# Substitutions in a minibinder against an archaeal phasin domain-containing protein

Target sequence: MDDKELRSIAEKYAEQVAKMASEAGQVLDRTMAAMDASARQAYEEITRGSRPHTEEMKKLAKDIVGEIKNDIPRMRSELKELESKARQKLRNLQGK

Starting binder sequence: SEEREELLAILRELLREYEAEAPDDIDAAEDAFRIKGLIRNIEDYGFKEDLFARGEATEEEIEELRERAREVEEFDREWEEIKRARARRAA

The two are predicted to dock like this:
Amino acid sequence: MDDKELRSIAEKYAEQVAKMASEAGQVLDRTMAAMDASARQAYEEITRGSRPHTEEMKKLAKDIVGEIKNDIPRMRSELKELESKARQKLRNLQGK
Amino acid sequence: SEEREELLAILRELLREYEAEAPDDIDAAEDAFRIKGLIRNIEDYGFKEDLFARGEATEEEIEELRERAREVEEFDREWEEIKRARARRAA
Repeated sequence: MDDKELRSIAEKYAEQVAKMASEAGQVLDRTMAAMDASARQAYEEITRGSRPHTEEMKKLAKDIVGEIKNDIPRMRSELKELESKARQKLRNLQGK
Repeated sequence: SEEREELLAILRELLREYEAEAPDDIDAAEDAFRIKGLIRNIEDYGFKEDLFARGEATEEEIEELRERAREVEEFDREWEEIKRARARRAA
């Protein structure tokens, strides 16, 4: 396999990885909207006392809210990093 | 949810790509580890949502939540160590 064939394969791989990371990020963005709606509803039900809750269920609602605030944006950043690395690899392959 | 399952499907396919490169590329192996952590976080969030939608959880399910949280923390610590090793290799 010559160098042109190897580079073409590497370019397709880098582009495929970048596309998958970008798609994952876009789906996570939509998933965040659904998670926020679910977490807000859960928190309101607990704070209004509209149904009985144990201490463990109160903690679960708090954990969900914390995850939306902290973990999901972190996951979005990690997917952006993976996409960025793949796109830089693609640029390097094309510019050399 | 449908959105969560779509995300997991994409992440699992992405993981397969990195795992294919991992035997010959330590950077890919380390990124595969990171992707496993992402998948775990999404699965754990789904578990929590399902319990809360039901409106109750057993003591065993609450203990499962605690164990899952500890495992995520251990994954995050290991990933921080990996990032430091990467930085040293790049220097």

All structures and outcomes described here were computed, and none was confirmed by experiment.

## The start of helix 2 and the loop after it

Step 1 combined D27P and G55F and gave a large predicted loss. Binder D27 had formed a salt bridge with target K85, while G55, in the loop, had grazed target R51 and M57. The variant could not be placed reliably on the target. Proline may have disturbed helix 2, or phenylalanine a turn suited to glycine.

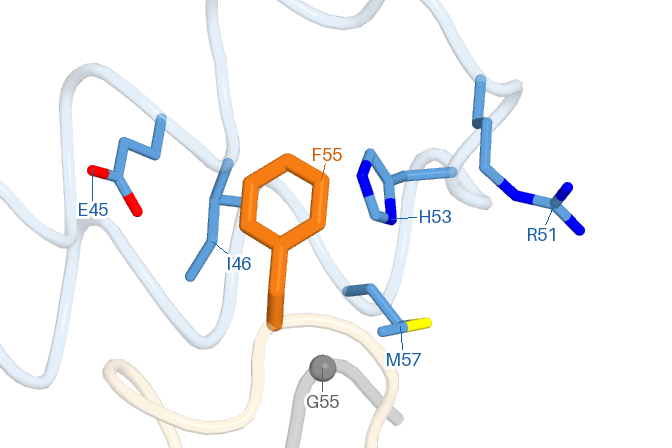
G55F near target E45, I46, R51, H53 and M57, with the old side chain gray, the new one orange and target residues blue. In every panel, a dashed line is a polar contact in that particular model; the discussion ignores those that don't recur across predictions.

## Helix 1 and its neighbors

In step 2, E17V, E21R and E56T produced a predicted loss. In helix 1, binder V17 lost the glutamate's hydrogen bonds to target Y13 and Q16, and R21 gave up packing on Y13 to lie near target K89, a possible source of repulsion. Loop residue T56 made no lasting contact. The starting design remained the parent, the best design so far.

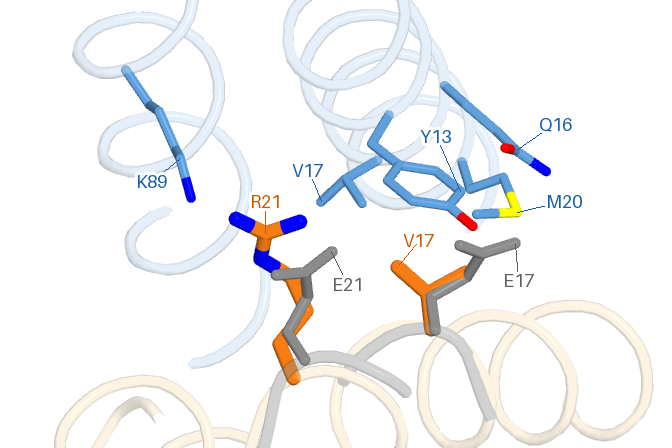
E17V and E21R with target Y13, Q16, V17, M20 and K89.

Step 3 paired E17V with R34M for a predicted gain, and both were carried forward. Binder V17 now packed on target Y13. In helix 2, M34 kept the arginine's packing on target E78 and L82, shedding both a salt bridge to target E81 and a like-charge approach to K85. An uncharged side chain may suit this mixed patch, although neither substitution was tested alone.

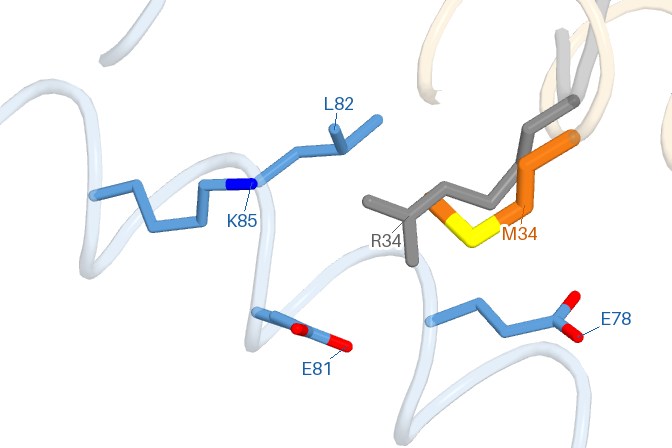
R34M with target E78, E81, L82 and K85.

E6R, E49Q and G55R left the prediction essentially unchanged in step 4, and the parent was kept. Binder R6 still packed on target V27 but traded a salt bridge with target R30 for one with E23, leaving it near the like-charged R30. In helix 2, Q49 stayed marginal, while loop residue R55 paired with target E45 and packed on I46. Hydrogen bonds lost by binder Y45 and F52 may have offset these additions.

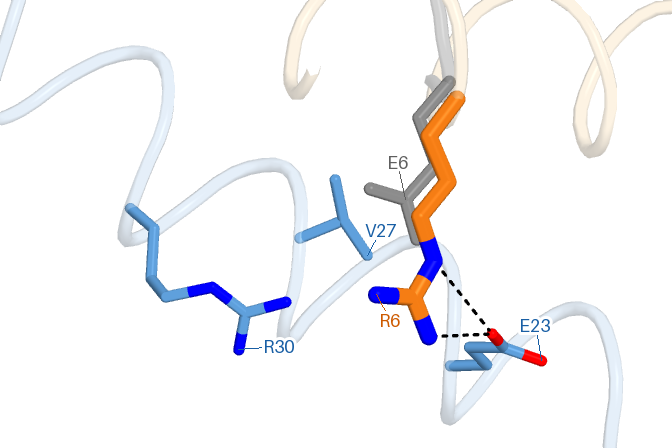
E6R with target E23, V27 and R30.

## Along helix 2 and its flanks

Step 5, L38M with A57M, was also neutral in prediction and was not retained. Binder M38 covered target M75, E78 and L79 as leucine had, consistent with a hydrophobic site accepting either shape. The new loop methionine reached target E56, M57 and L60, but binder L7, D27 and Y45 lost contacts.

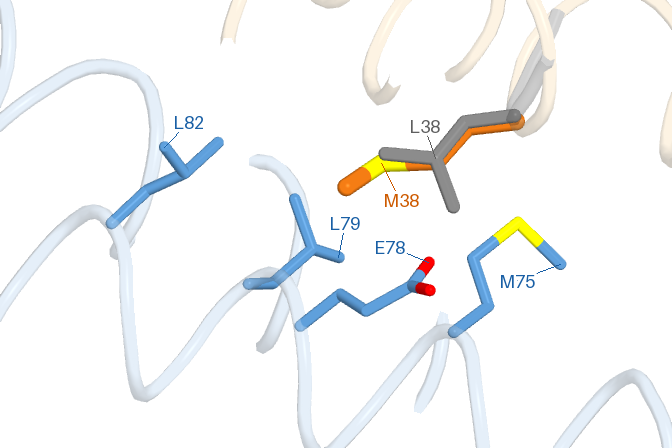
L38M with target M75, E78, L79 and L82.

A large predicted loss followed R4E, D31P and R66L in step 6. Binder R4 and R66 had been peripheral, whereas D31 had packed on target L82 and formed a salt bridge with K85. No dependable binding arrangement emerged. Proline removes that charge and cannot donate a helical backbone hydrogen bond, making D31P a plausible but unproven cause.

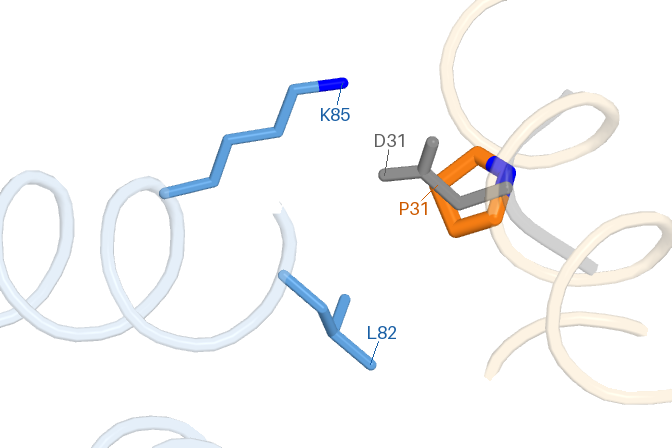
D31P with target L82 and K85.

Step 7 introduced V17I, K48R and L51N, with a large predicted loss. Binder I17 added packing on target M20, and R48 preserved the lysine's contacts with target I64 and E67. N51 lost the leucine's light contact with target M57 and L60. These small changes explain the result poorly, though a polar residue at 51 might weaken the end of helix 2.

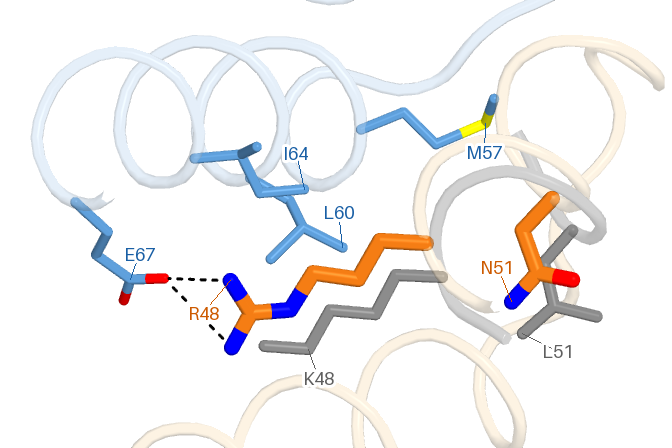
K48R and L51N with target M57, L60, I64 and E67.

In step 8, E3D, E13R and K48I likewise caused a large predicted loss. Binder D3 exchanged a backbone hydrogen bond with target T31 for a salt bridge to R30, and R13 stayed on target M20. I48 packed on target I64 and V65 but could not replace the lysine's salt bridge to E67. The binder shifted as a whole, perhaps partly because that charge pair had helped position it.

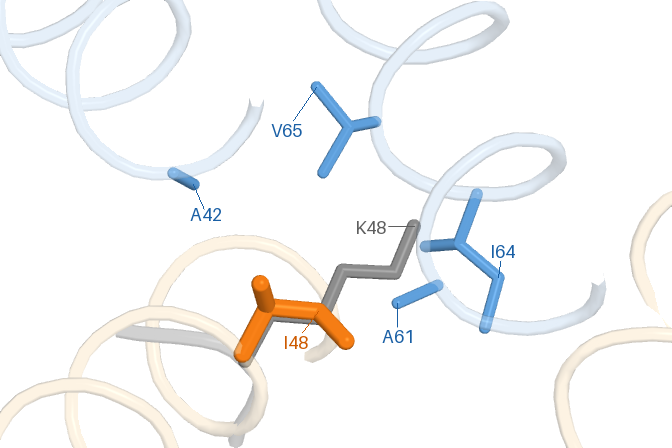
K48I with target A42, A61, I64 and V65, the old binder overlaid on the new pose.

The prediction hardly moved with L38M and I42L in step 9, so the parent stood. Binder M38 again covered target M75, E78 and L79, and L42 packed on M75 as isoleucine had. Both positions appeared to tolerate these conservative hydrophobic exchanges.

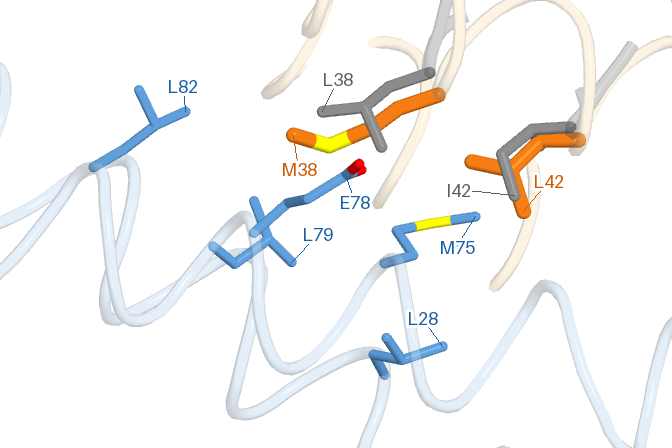
L38M and I42L with target L28, M75, E78, L79 and L82.

Step 10 brought together N41K, Y45L and E49F and yielded a predicted gain, making this variant the parent. Binder K41 turned a marginal position into a salt bridge with target D71 and packing on M75, despite the nearby target R74. L45 surrendered the tyrosine's hydrogen bonds but packed on target M32, M35, I64, E67 and I72. F49 lay against target M35, S38 and I64, where glutamate had made little contact.

Greater burial of this largely nonpolar surface probably helped, although the individual contributions were not separated. In helix 3, binder W79 and K83 also engaged target E78.

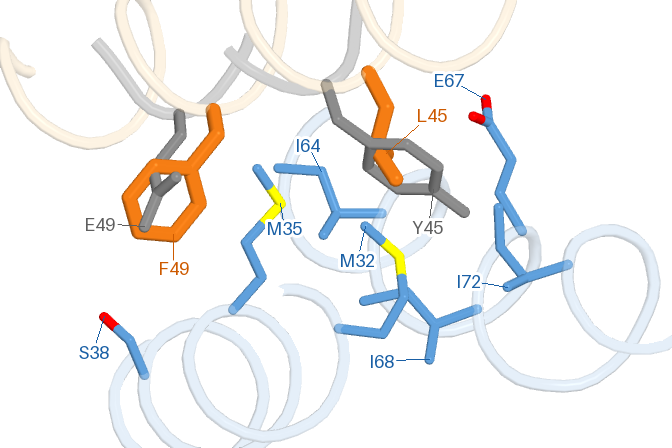
Y45L and E49F with target M32, M35, S38, I64, E67, I68 and I72.

E13L, F52W and W79Y led to a predicted loss in step 11. Binder L13 had less contact with target M20 than glutamate had. W52 kept the phenylalanine's packing on target A39, A42, L60, A61 and I64 and added S38. Y79 retained the hydrogen bond to target E78, but binder K83 lost its salt bridge there. The larger ring at 52 evidently did not compensate for the other changes, and may itself have fitted less well.

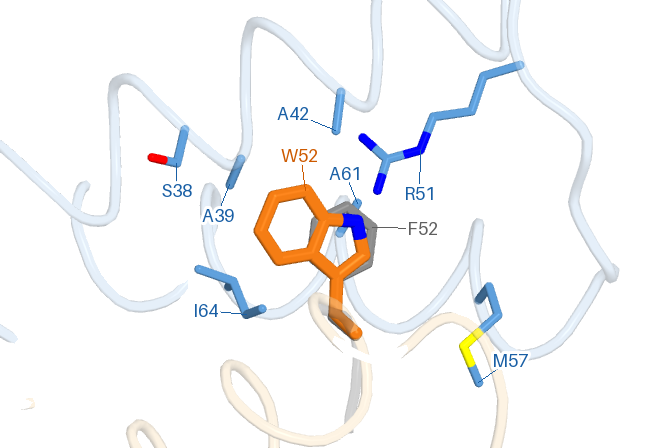
F52W with target S38, A39, A42, R51, M57, A61 and I64.

Step 12, K41R with K48R, gave neither a predicted gain nor a loss, and the lysines were kept. Binder R41 switched its salt bridge from target D71 to E67, while R48 stayed paired with E67 but no longer packed on target I64. Either basic residue seemed adequate beside this acidic stretch, suggesting that K48R was not the main liability in step 7.

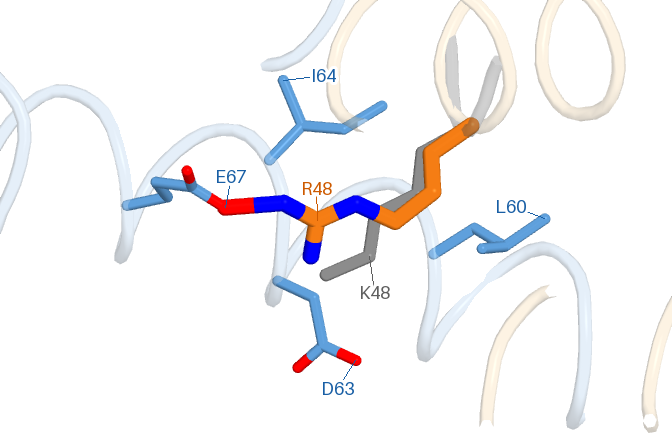
K48R with target L60, D63, I64 and E67.

## Side chains of helices 1 and 2

Reverting two positions, V17E and F49E, resulted in a predicted loss in step 13. Binder E17 recovered its hydrogen bonds to target Y13 and Q16, but E49 kept only target M35 from the phenylalanine's contacts. The restored polar bonds apparently could not make up for placing a charge beside a nonpolar patch.

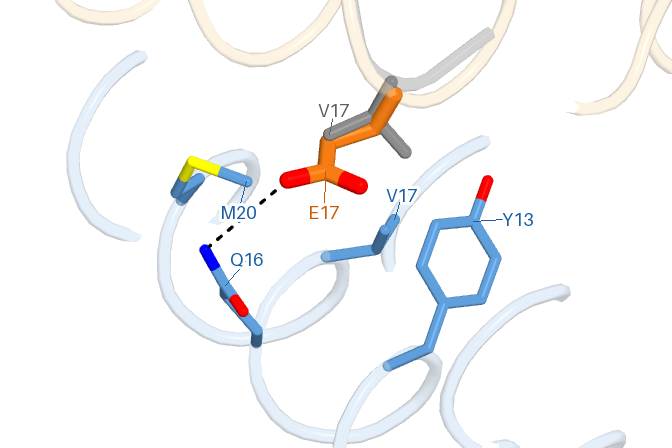
V17E with target Y13, Q16, V17 and M20.

Step 14 tested L7F and L51M and returned a predicted loss. Binder F7 kept the leucine's packing on target A24, V27 and L28 and extended to L79, while M51 packed more closely on target L60. The added contacts do not explain the outcome, though the rigid ring may have crowded its site.

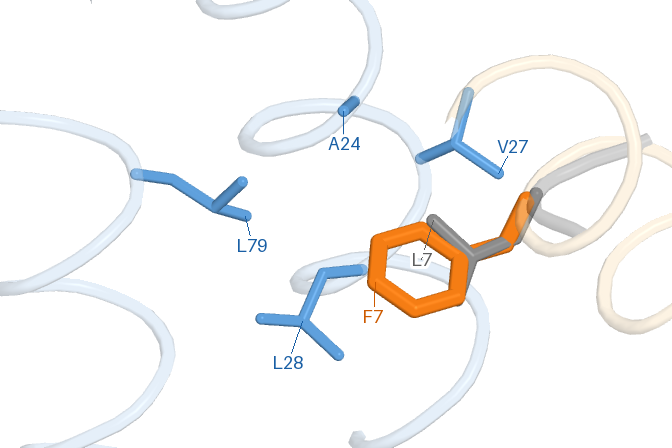
L7F with target A24, V27, L28 and L79.

With L38Y, K41N and L51M, step 15 also showed a predicted loss. Binder Y38 gained a hydrogen bond to target E78 but left L79, and N41 lost the salt bridge to target D71 and most of its contact with M75. M51 again packed on target L60. Both the lost aliphatic packing and the lost charge pair could have contributed.

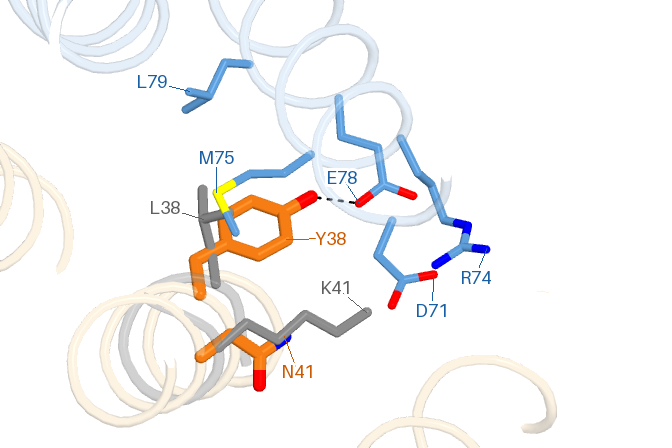
L38Y and K41N with target D71, R74, M75, E78 and L79.

The outcome of I35V, L38I and L51E in step 16 was a predicted loss. The shorter binder V35 only brushed target L82, I38 retained target M75 and L79, and E51 put a charge near target L60. Binder Y18, W79 and K83 also lost contacts, suggesting a looser fit around this end of the interface.

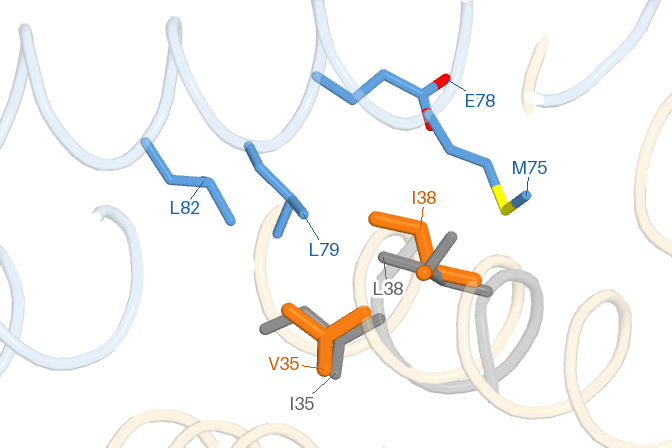
L38I and I35V with target M75, E78, L79 and L82.

## The loop and helix 3

Step 17 joined G55R to R86N and incurred a large predicted loss. Binder R55 now lay near the like-charged target R51, rather than pairing with E45 as in step 4. N86 relieved a like-charge approach to target K85 but made no stable contact, and binder W79 and K83 disengaged from target E78. Since G55R had earlier been part of a neutral variant, any harm from it probably depended on context.

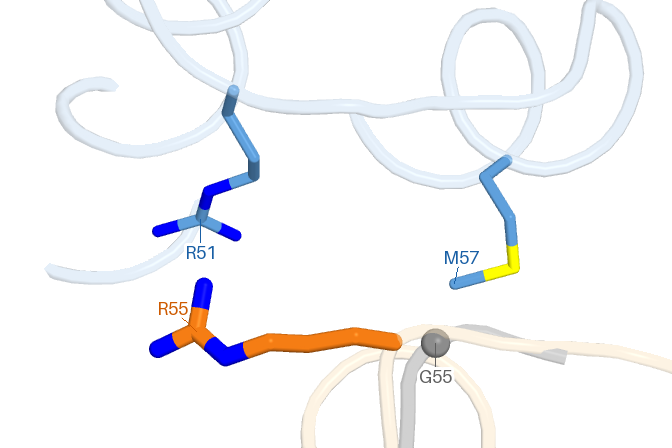
G55R with target R51 and M57.

G55W, E56L and D76W gave a predicted loss in step 18. Binder W55 packed on target M57, L56 grazed target A42 and M57, and W76 removed a like-charge approach to target D71 without finding a partner. These large hydrophobic groups probably remained too exposed to be useful.

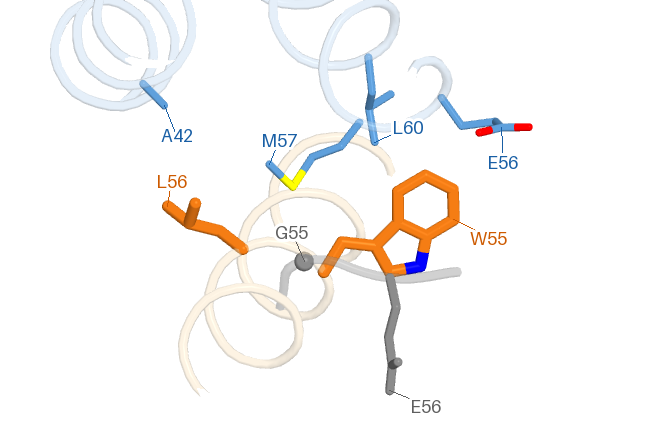
G55W and E56L with target A42, E56, M57 and L60.

## Positions 7, 38 and 51

Step 19 combined L7N, L38Y and L51I, and the predicted loss was large. Binder N7 lost contact with target A24 and placed a polar amide against V27 and L28, a likely burial penalty. Y38 again exchanged target L79 for E78, while I51 packed on target M57 and L60.

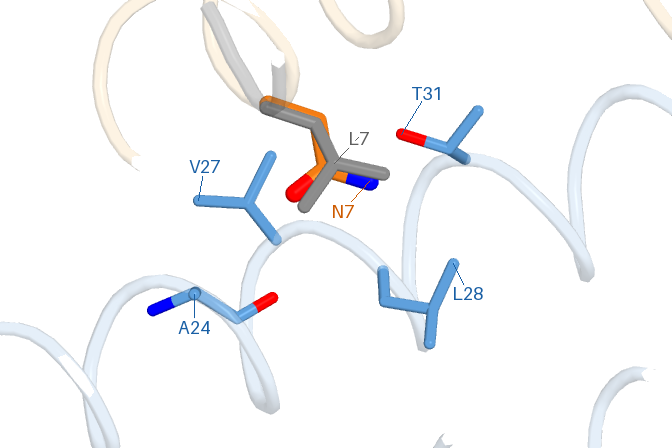
L7N with target A24, V27, L28 and T31.

## The complete interface

The best design came from step 10 and carried E17V, R34M, N41K, Y45L and E49F. It showed a large predicted gain over the start, with a confidently modelled interface.

Final binder sequence: SEEREELLAILRELLRVYEAEAPDDIDAAEDAFMIKGLIRKIEDLGFKFDLFARGEATEEEIEELRERAREVEEFDREWEEIKRARARRAA

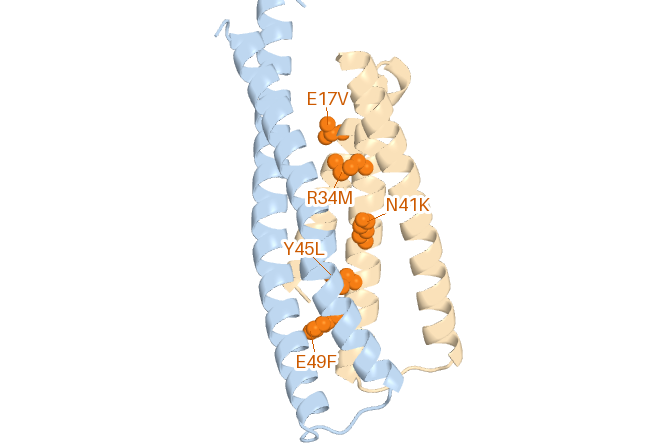
The final complex, with the target pale blue, the binder pale orange and side chains that differ from the start as orange spheres.

The predictions favored a continuous nonpolar face on binder helices 1 and 2. In helix 1, L7, I10, L14 and V17 covered the target from Y13 to L28. In helix 2, M34, I35 and L38 covered target M75, L79 and L82, with methionine also tolerated at 38. L45, F49 and F52 occupied the surface around target M32, M35, A42, L60 and I64.

At the edges, the favored designs had lysine or arginine at binder positions 41 and 48, facing target D71 and E67. They also kept binder D31 against target K85, and W79 and K83 against target E78.

The predictions disfavored variants with proline in helix 2, a polar or aromatic residue at 7, tyrosine at 38, replacements for L51, or aromatic residues at loop position 55. Because every step changed several residues, these preferences rest on combinations, and added contacts alone did not reliably bring a predicted gain.